# Mutating a minibinder against a toxin-antitoxin system protein

The target is a toxin-antitoxin system protein from Bacteria candidate phyla.

Target sequence: MVTLKDVQKDFDNWNIKKKKLQTSVFHAFVHRREVWWCSLGLNIGFEEDGKNELFERPVLILKKFNNDVVLVIPITSQVKQNKYHICFQHQNKNYSVVISQIRLIRTKRLQRYMYRISDEATFKQIREAVGSMI

Starting binder sequence: QSLLEIFINLFKQFVEYYPAFPPEHKERLSELDKELKRLEAEKEGGEDSDEKLREIWKQLFDILDEIEEAQEAEEEEEEQ

Folding the sequences together gives this model.
Amino acid sequence: MVTLKDVQKDFDNWNIKKKKLQTSVFHAFVHRREVWWCSLGLNIGFEEDGKNELFERPVLILKKFNNDVVLVIPITSQVKQNKYHICFQHQNKNYSVVISQIRLIRTKRLQRYMYRISDEATFKQIREAVGSMI
Amino acid sequence: QSLLEIFINLFKQFVEYYPAFPPEHKERLSELDKELKRLEAEKEGGEDSDEKLREIWKQLFDILDEIEEAQEAEEEEEEQ
């Protein structure tokens, strides 16, 4: 059972992490096609993986505009059959980018490098799907 | 209306991060934001509204490509 104290604790923890992110002087050198663990925080009105996954999610860097701002797309291991999930493989496991959840973020939110999508055709397919999403 | 909602949410983020973008693109992005808000206020459905939304989306990504290309050229120069 989730109590009021549990909900208050989750928001308090995110506020602490957000303050750390805002005061960080390190900027990660990031590039397009890279996958990073990203601090996305609590998403009011939308629960992608449930409450316990509110602080970090993998994201694909779709575009880099400078060392401070990138355009990213969240990644999930949940395979769904719809036009907003584009499937790809990494190390023989299936993942999907969720292009409908495209976001701008500060690079300070990128916590830890994971890998770079090595297949340029896969990355090109994802960028084309975003461009024609509407 | 989920397509419009996706687009509007993305533009709200651009407004928040606008000081980090080159100033020569601010007017173009602002005009696209105004067009999206007009489409939302009209609440028209159908092929004409969808076509206008696709045009604005294309224009947005043309601008984003320009910004990205400029950044890539800068990074290439720094790597030499």

All structures and binding effects described here are computed predictions, not measurements.

Trial 1. The starting binder, the first parent, receives I6Q, L10V and Q13V. Predicted affinity is far lower, with no reliable binding pose. In the parent, these helix 1 residues touch target Y84, S100 and I102–L104, and binder Q13 hydrogen-bonds to the target L104 backbone. Valine cannot make that side-chain bond and favors helices less, which may contribute.

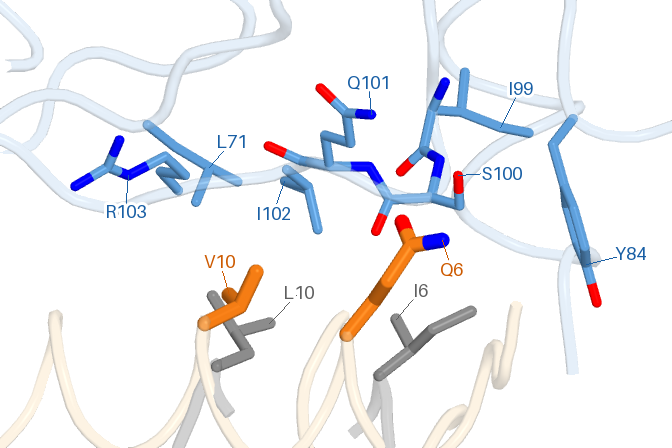
L10V and I6Q overlaid on the parent's pose near target Y84, S100 and I102, with old side chains gray, new ones orange and target residues blue. Here and below, any dashes link polar atoms that lie close in one sampled model; a bond that most other predictions lack is treated as absent in the text.

Trial 2. With S2T, A20R and Q71F, the binder is predicted to bind more tightly. In helix 1, R20 keeps alanine's backbone hydrogen bond to target N66, adds a salt bridge to target D68, and lies against target V69 and R106, despite the latter's like charge. In helix 3, F71 extends glutamine's contact with target F65 and N66 to K64. Either could explain the gain, while position 2 makes no lasting contact. This variant becomes the parent.

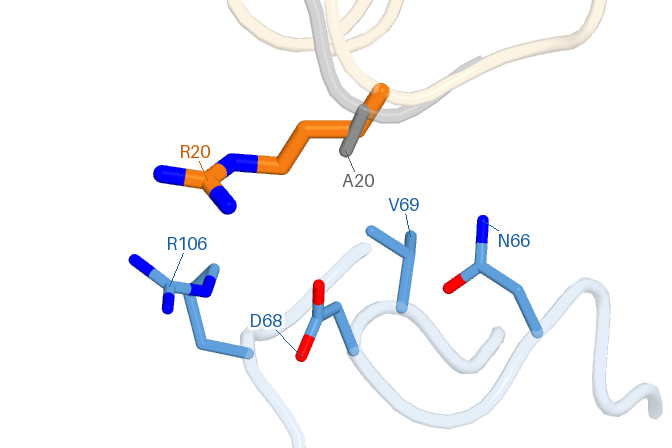
A20R beside target N66, D68, V69 and R106.

Trial 3. The combination I6V, L10Q and D65L scores far below the parent and cannot be placed reliably. Binder D65, in helix 3, pairs with target K63 and R127, which leucine cannot do. The other mutations shorten the side chain against target Y84, S100 and M133 and put a polar group beside target I102, so both electrostatics and packing may suffer.

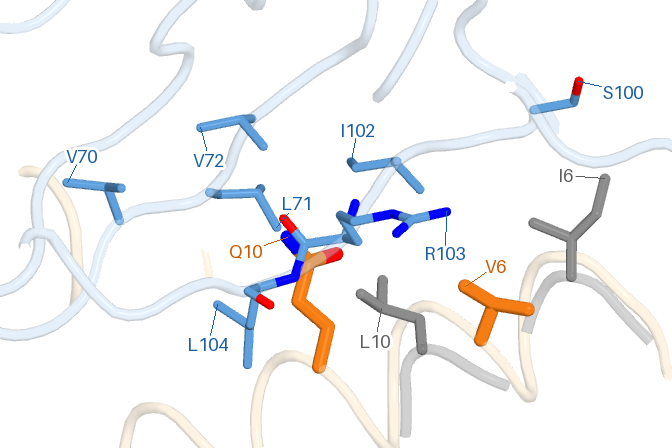
L10Q and I6V overlaid on the parent's pose near target S100, I102 and L104.

Trial 4. Y17F, W57R and I67M together underperform badly in silico, leaving the binding mode uncertain. The parent's W57, in helix 3, rests against the target's C-terminal G131, M133 and I134 and hydrogen-bonds to the backbone of V130 and G131. Flexible, charged arginine is probably a poor substitute for that ring. However, binder Y17 on target V69 and L104–R106 and binder I67 on target F65 change too.

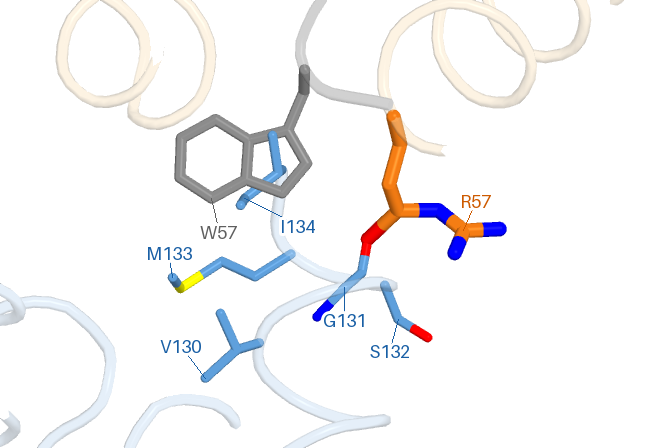
W57R beside target V130, G131, M133 and I134.

Trial 5. After R20S, F61Y and D65S, predicted affinity is lower. Binder S20 retains only the backbone bond to target N66, and S65 trades salt bridges with target K63 and R127 for a hydrogen bond to K63. In helix 3, Y61 bonds to the target R127 backbone and touches G131 but leaves L71. These gains, and some new packing elsewhere, apparently do not offset the losses.

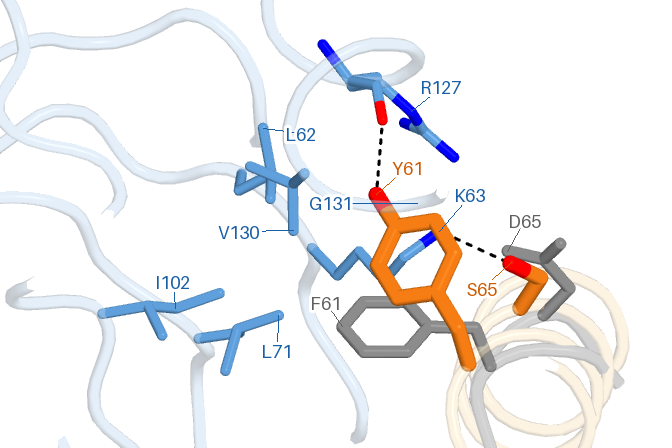
F61Y and D65S near target K63, L71, R127 and V130.

Trial 6. A variant carrying R20Q, W57R and F71G is predicted to bind far more weakly, in a shifted pose. Binder Q20 only grazes target N66, and G71 hardly reaches target F65. Binder R57 bonds to the target I134 backbone but loses tryptophan's packing. Helix 1 gains some contacts and loses others, plausibly because the binder settles differently once these large side chains are replaced.

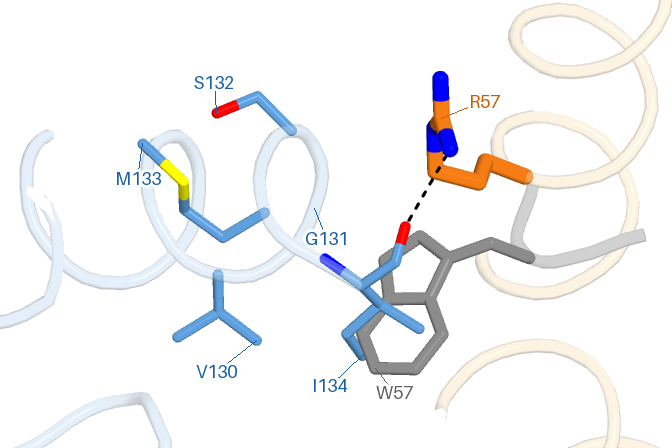
W57R alongside target residues V130 to I134.

Trial 7. Introducing E68F, F71S and E75D in helix 3 gives much lower predicted affinity and no dependable pose. The parent's E68 forms salt bridges with target R32, K63 and R127, a basic cluster that phenylalanine cannot neutralize. Serine also removes the binder's ring from target K64–N66, and the shorter D75 may not reach target K64.

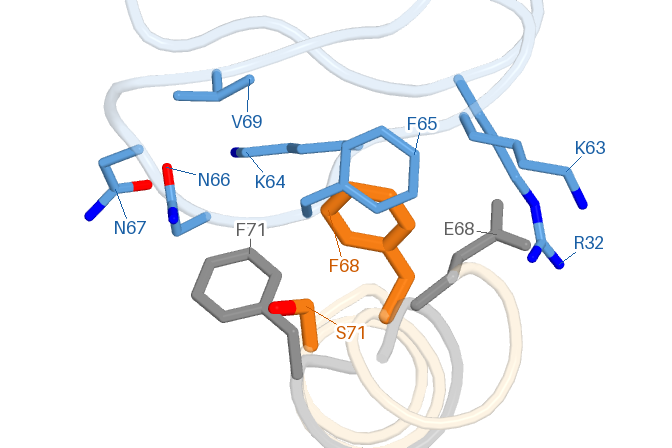
E68F and F71S overlaid on the parent's pose near target R32, K63, K64 and F65.

Trial 8. The L10K, F14Y and E68D variant falls far below the parent in silico, its placement unresolved. Binder L10 and F14 meet target I102 and L104, hydrophobic partners probably ill suited to a charge or a hydroxyl. Aspartate at binder position 68 keeps the negative charge but has less reach toward the basic cluster.

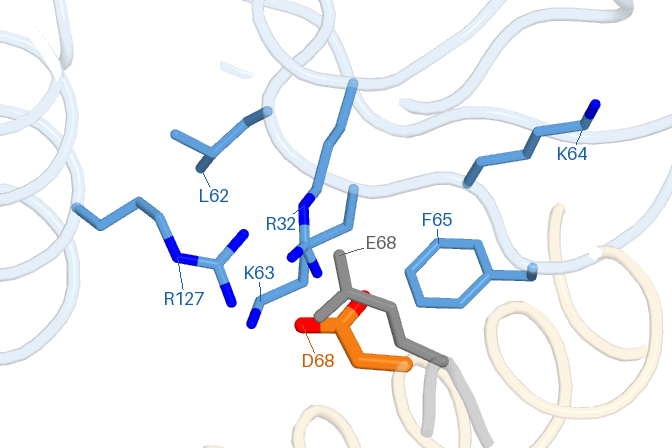
E68D overlaid on the parent's pose near target R32, K63 and R127.

Trial 9. With Y17Q, E68Q and E75W, predicted binding is much weaker and no convincing complex emerges. Glutamine replaces the binder ring that covers target V69 and L104–R106. The other mutations remove acids that pair with target R32, K63, K64 and R127, so lost surface and lost charge are both candidate causes.

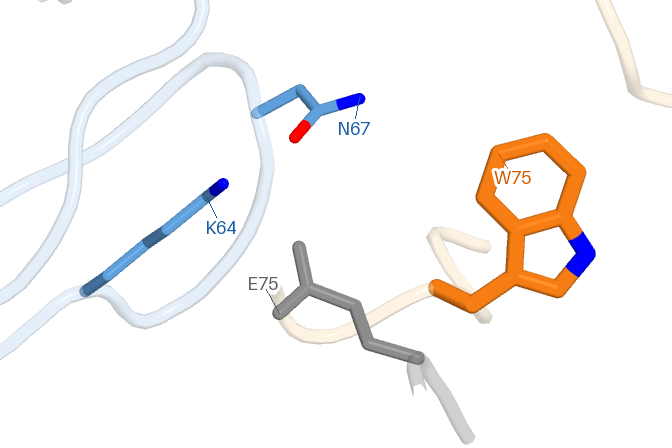
E75W near target K64 and N67.

Trial 10. L3Q, R20H and E68D yield a design that scores well below the parent, without a trustworthy pose. The parent's L3, early in helix 1, touches target Y84 and I134. Histidine at binder position 20, usually neutral, is unlikely to preserve the salt bridge to target D68. Shortening binder E68 again accompanies a loss, though never on its own.

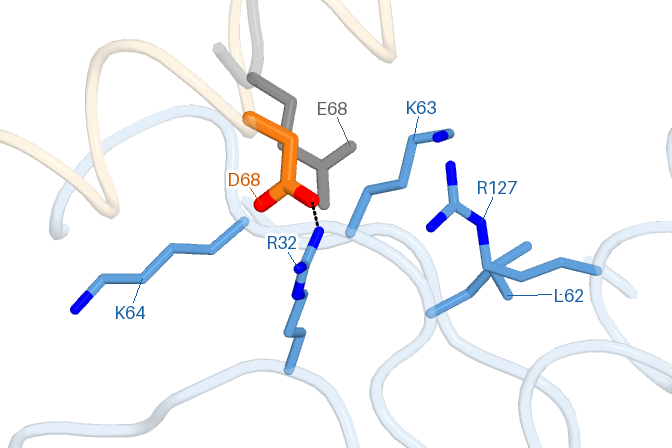
E68D facing target R32, K63 and R127.

Trial 11. Combining Q13K, F61W and F71Y lowers predicted affinity sharply and leaves the pose in doubt. Binder F61 fits among target K63, L71 and V130, where tryptophan may be too bulky. Lysine at binder position 13 brings a positive charge near target R103 and may disturb the bond to the L104 backbone. The effect of the hydroxyl on binder Y71 cannot be separated out.

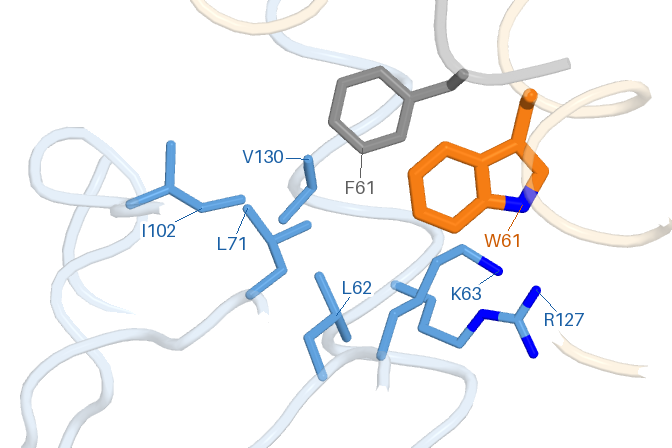
F61W among target K63, L71, I102 and V130.

Trial 12. Mutations W57R, L64M and F71H are predicted to weaken binding greatly, and the complex is poorly defined. Binder L64 and F71 both touch target F65 in the parent, and a more flexible methionine and a more polar histidine may cover it less well. Losing the tryptophan against the target's C-terminus is again a suspect.

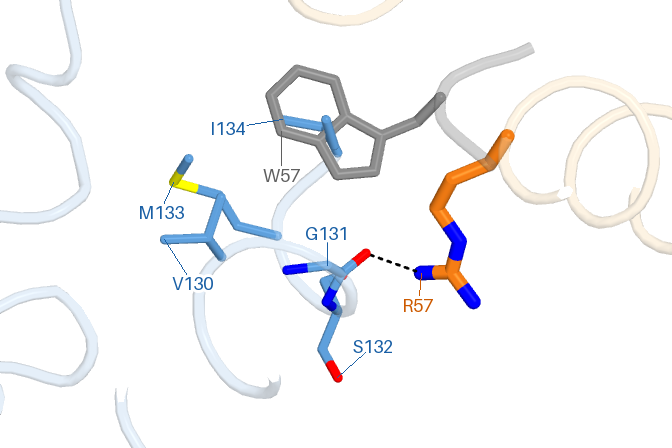
W57R next to target G131, M133 and I134.

Trial 13. The binder with L3I, L53A and E72Y substantially underperforms the parent in silico, and its pose moves. Binder I3 keeps target I134 but loses Y84, while A53 gives up leucine's contact with I134. Binder Y72 merely brushes target R32 and K64, where glutamate formed a salt bridge to R32. Weaker attachment at both ends of the interface may explain the drop.

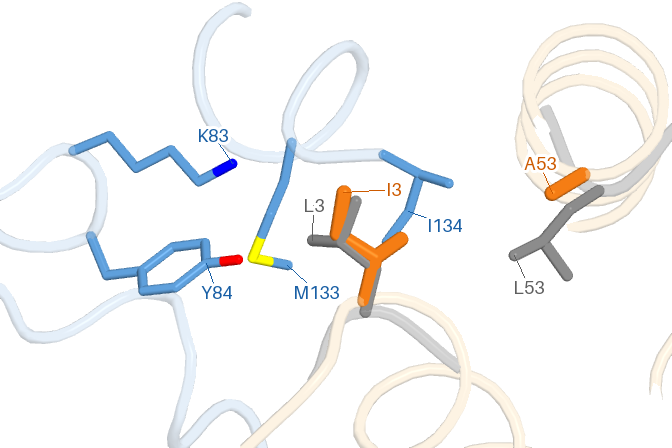
L3I and L53A near target Y84, M133 and I134.

Trial 14. For Q13A, D65M and E72L, predicted affinity is far lower and no pose is well supported. Alanine removes the binder side chain that bonds to the target L104 backbone. Methionine and leucine replace acids paired with target K63, R127 and R32, and nonpolar groups probably cannot compensate.

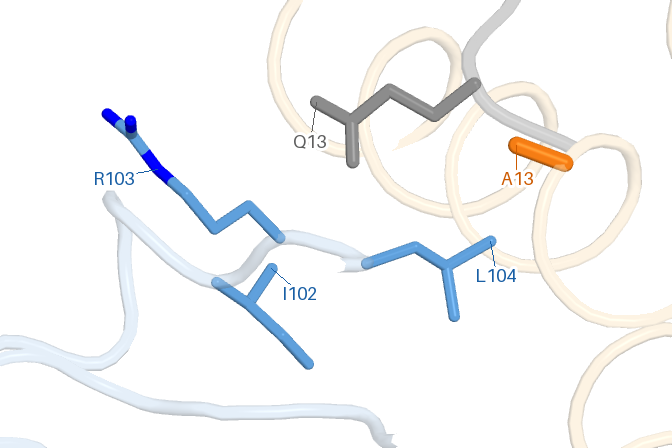
Q13A overlaid on the parent's pose near target I102, R103 and L104.

Trial 15. With L3P, F7Q and E31A, the binder is predicted to bind far more tightly. Binder P3 keeps target I134 but loses Y84, and Q7 touches I134 where phenylalanine had no persistent contact. Position 31, in helix 2, stays off the target, and binder W57 loses its bond to the target G131 backbone. These contacts do not explain so large a gain, although proline is often tolerated at the start of a helix. This variant becomes the parent.

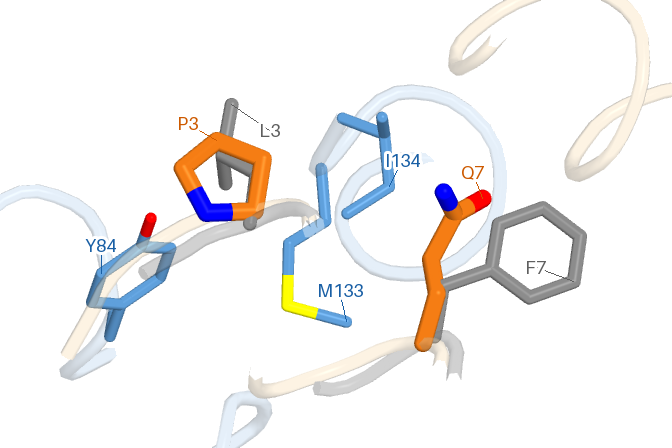
L3P and F7Q near target Y84, M133 and I134.

Trial 16. Adding Q1P, Y17F and W57R leaves the design far below its parent in silico, with an uncertain pose. Binder Q1 only skims target Y84 and S100. Y17, however, now hydrogen-bonds to the target R106 backbone, presumably through the hydroxyl that phenylalanine lacks. W57R accompanies another large loss, suggesting that the tryptophan matters.

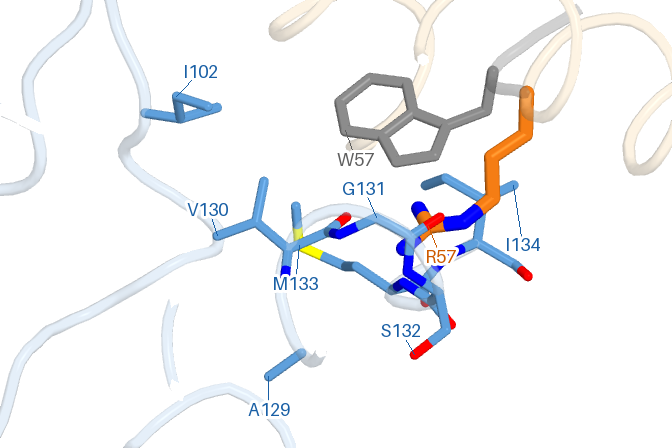
W57R overlaid on the parent's pose near target V130, G131, M133 and I134.

Trial 17. Q1P, L64I and I67M bring much lower predicted affinity, and the binder has no clear placement. The parent's L64 touches target K63 and F65, and its I67 also touches F65. The replacements remain hydrophobic, so side-chain shape may matter here, although the proline could also contribute.

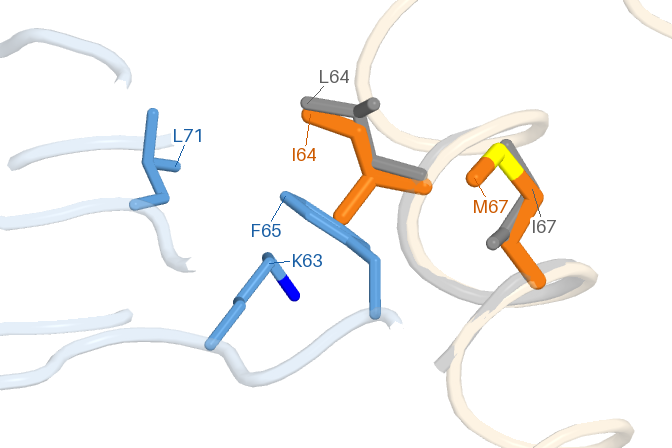
L64I and I67M overlaid on the parent's pose near target K63, F65 and L71.

Trial 18. The Q7V, F14Y and E75Q variant is predicted to bind much more weakly, with no credible pose. Binder E75 only just reaches target K64 and N67 in this parent. Likelier causes are the shorter valine opposite target I134 or the added hydroxyl against target L104, but neither is isolated.

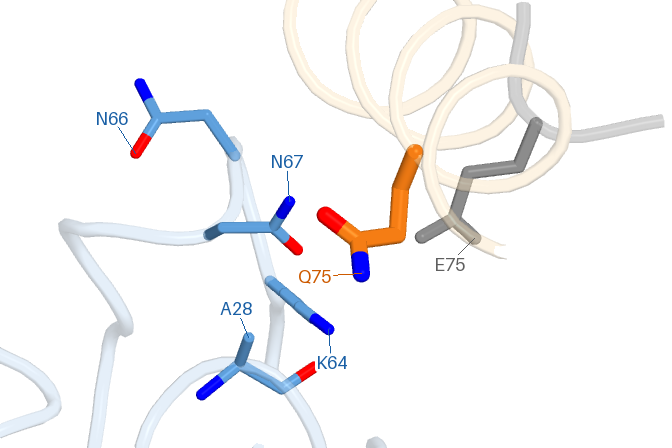
E75Q overlaid on the parent's pose near target K64, N66 and N67.

The best design comes from trial 15 and carries S2T, L3P, F7Q, A20R, E31A and Q71F. Its predicted affinity is far higher than the starting binder's, and its interface is modelled with confidence.

Final binder sequence: QTPLEIQINLFKQFVEYYPRFPPEHKERLSALDKELKRLEAEKEGGEDSDEKLREIWKQLFDILDEIEEAFEAEEEEEEQ

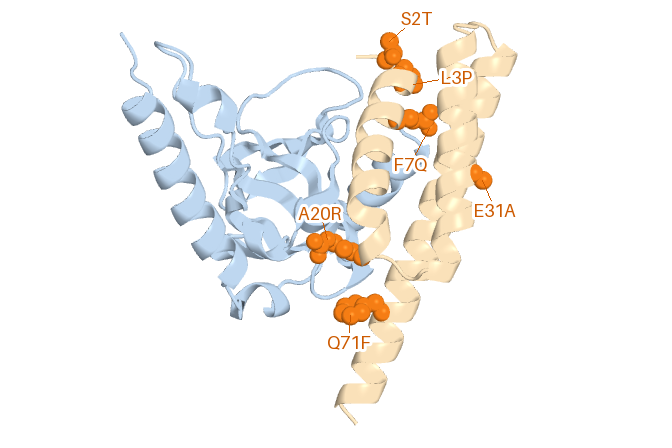
The whole final complex, with the target pale blue, the binder pale orange and side chains that differ from the start as orange spheres.

Because mutations always come in groups, the preferences at individual positions are inferences. On helix 1, the predictions favor hydrophobic I6 against target Y84 and M133, F14 against target L104, and Q13 and Y17 bonding to the target's L104–R106 strand. They also favor a long, positive R20 that reaches target D68. P3 and Q7 sit by target I134 in the best design, though why they suit it is unclear.

On helix 3, the predictions favor aromatic W57 against the target's C-terminus and F61 beside target L71 and V130. Binder L64, I67 and F71, together with F21 from the loop after helix 1, supply nonpolar cover for target F65. Acidic D65, E68 and E72 complement the target's R32, K63 and R127.

The predictions argue against arginine at binder position 57, neutralizing those acids, shortening E68, or making L10 and F14 more polar. Even conservative swaps appear in variants with much weaker predicted binding, so this target seems to want the right side-chain shape as well as the right chemistry.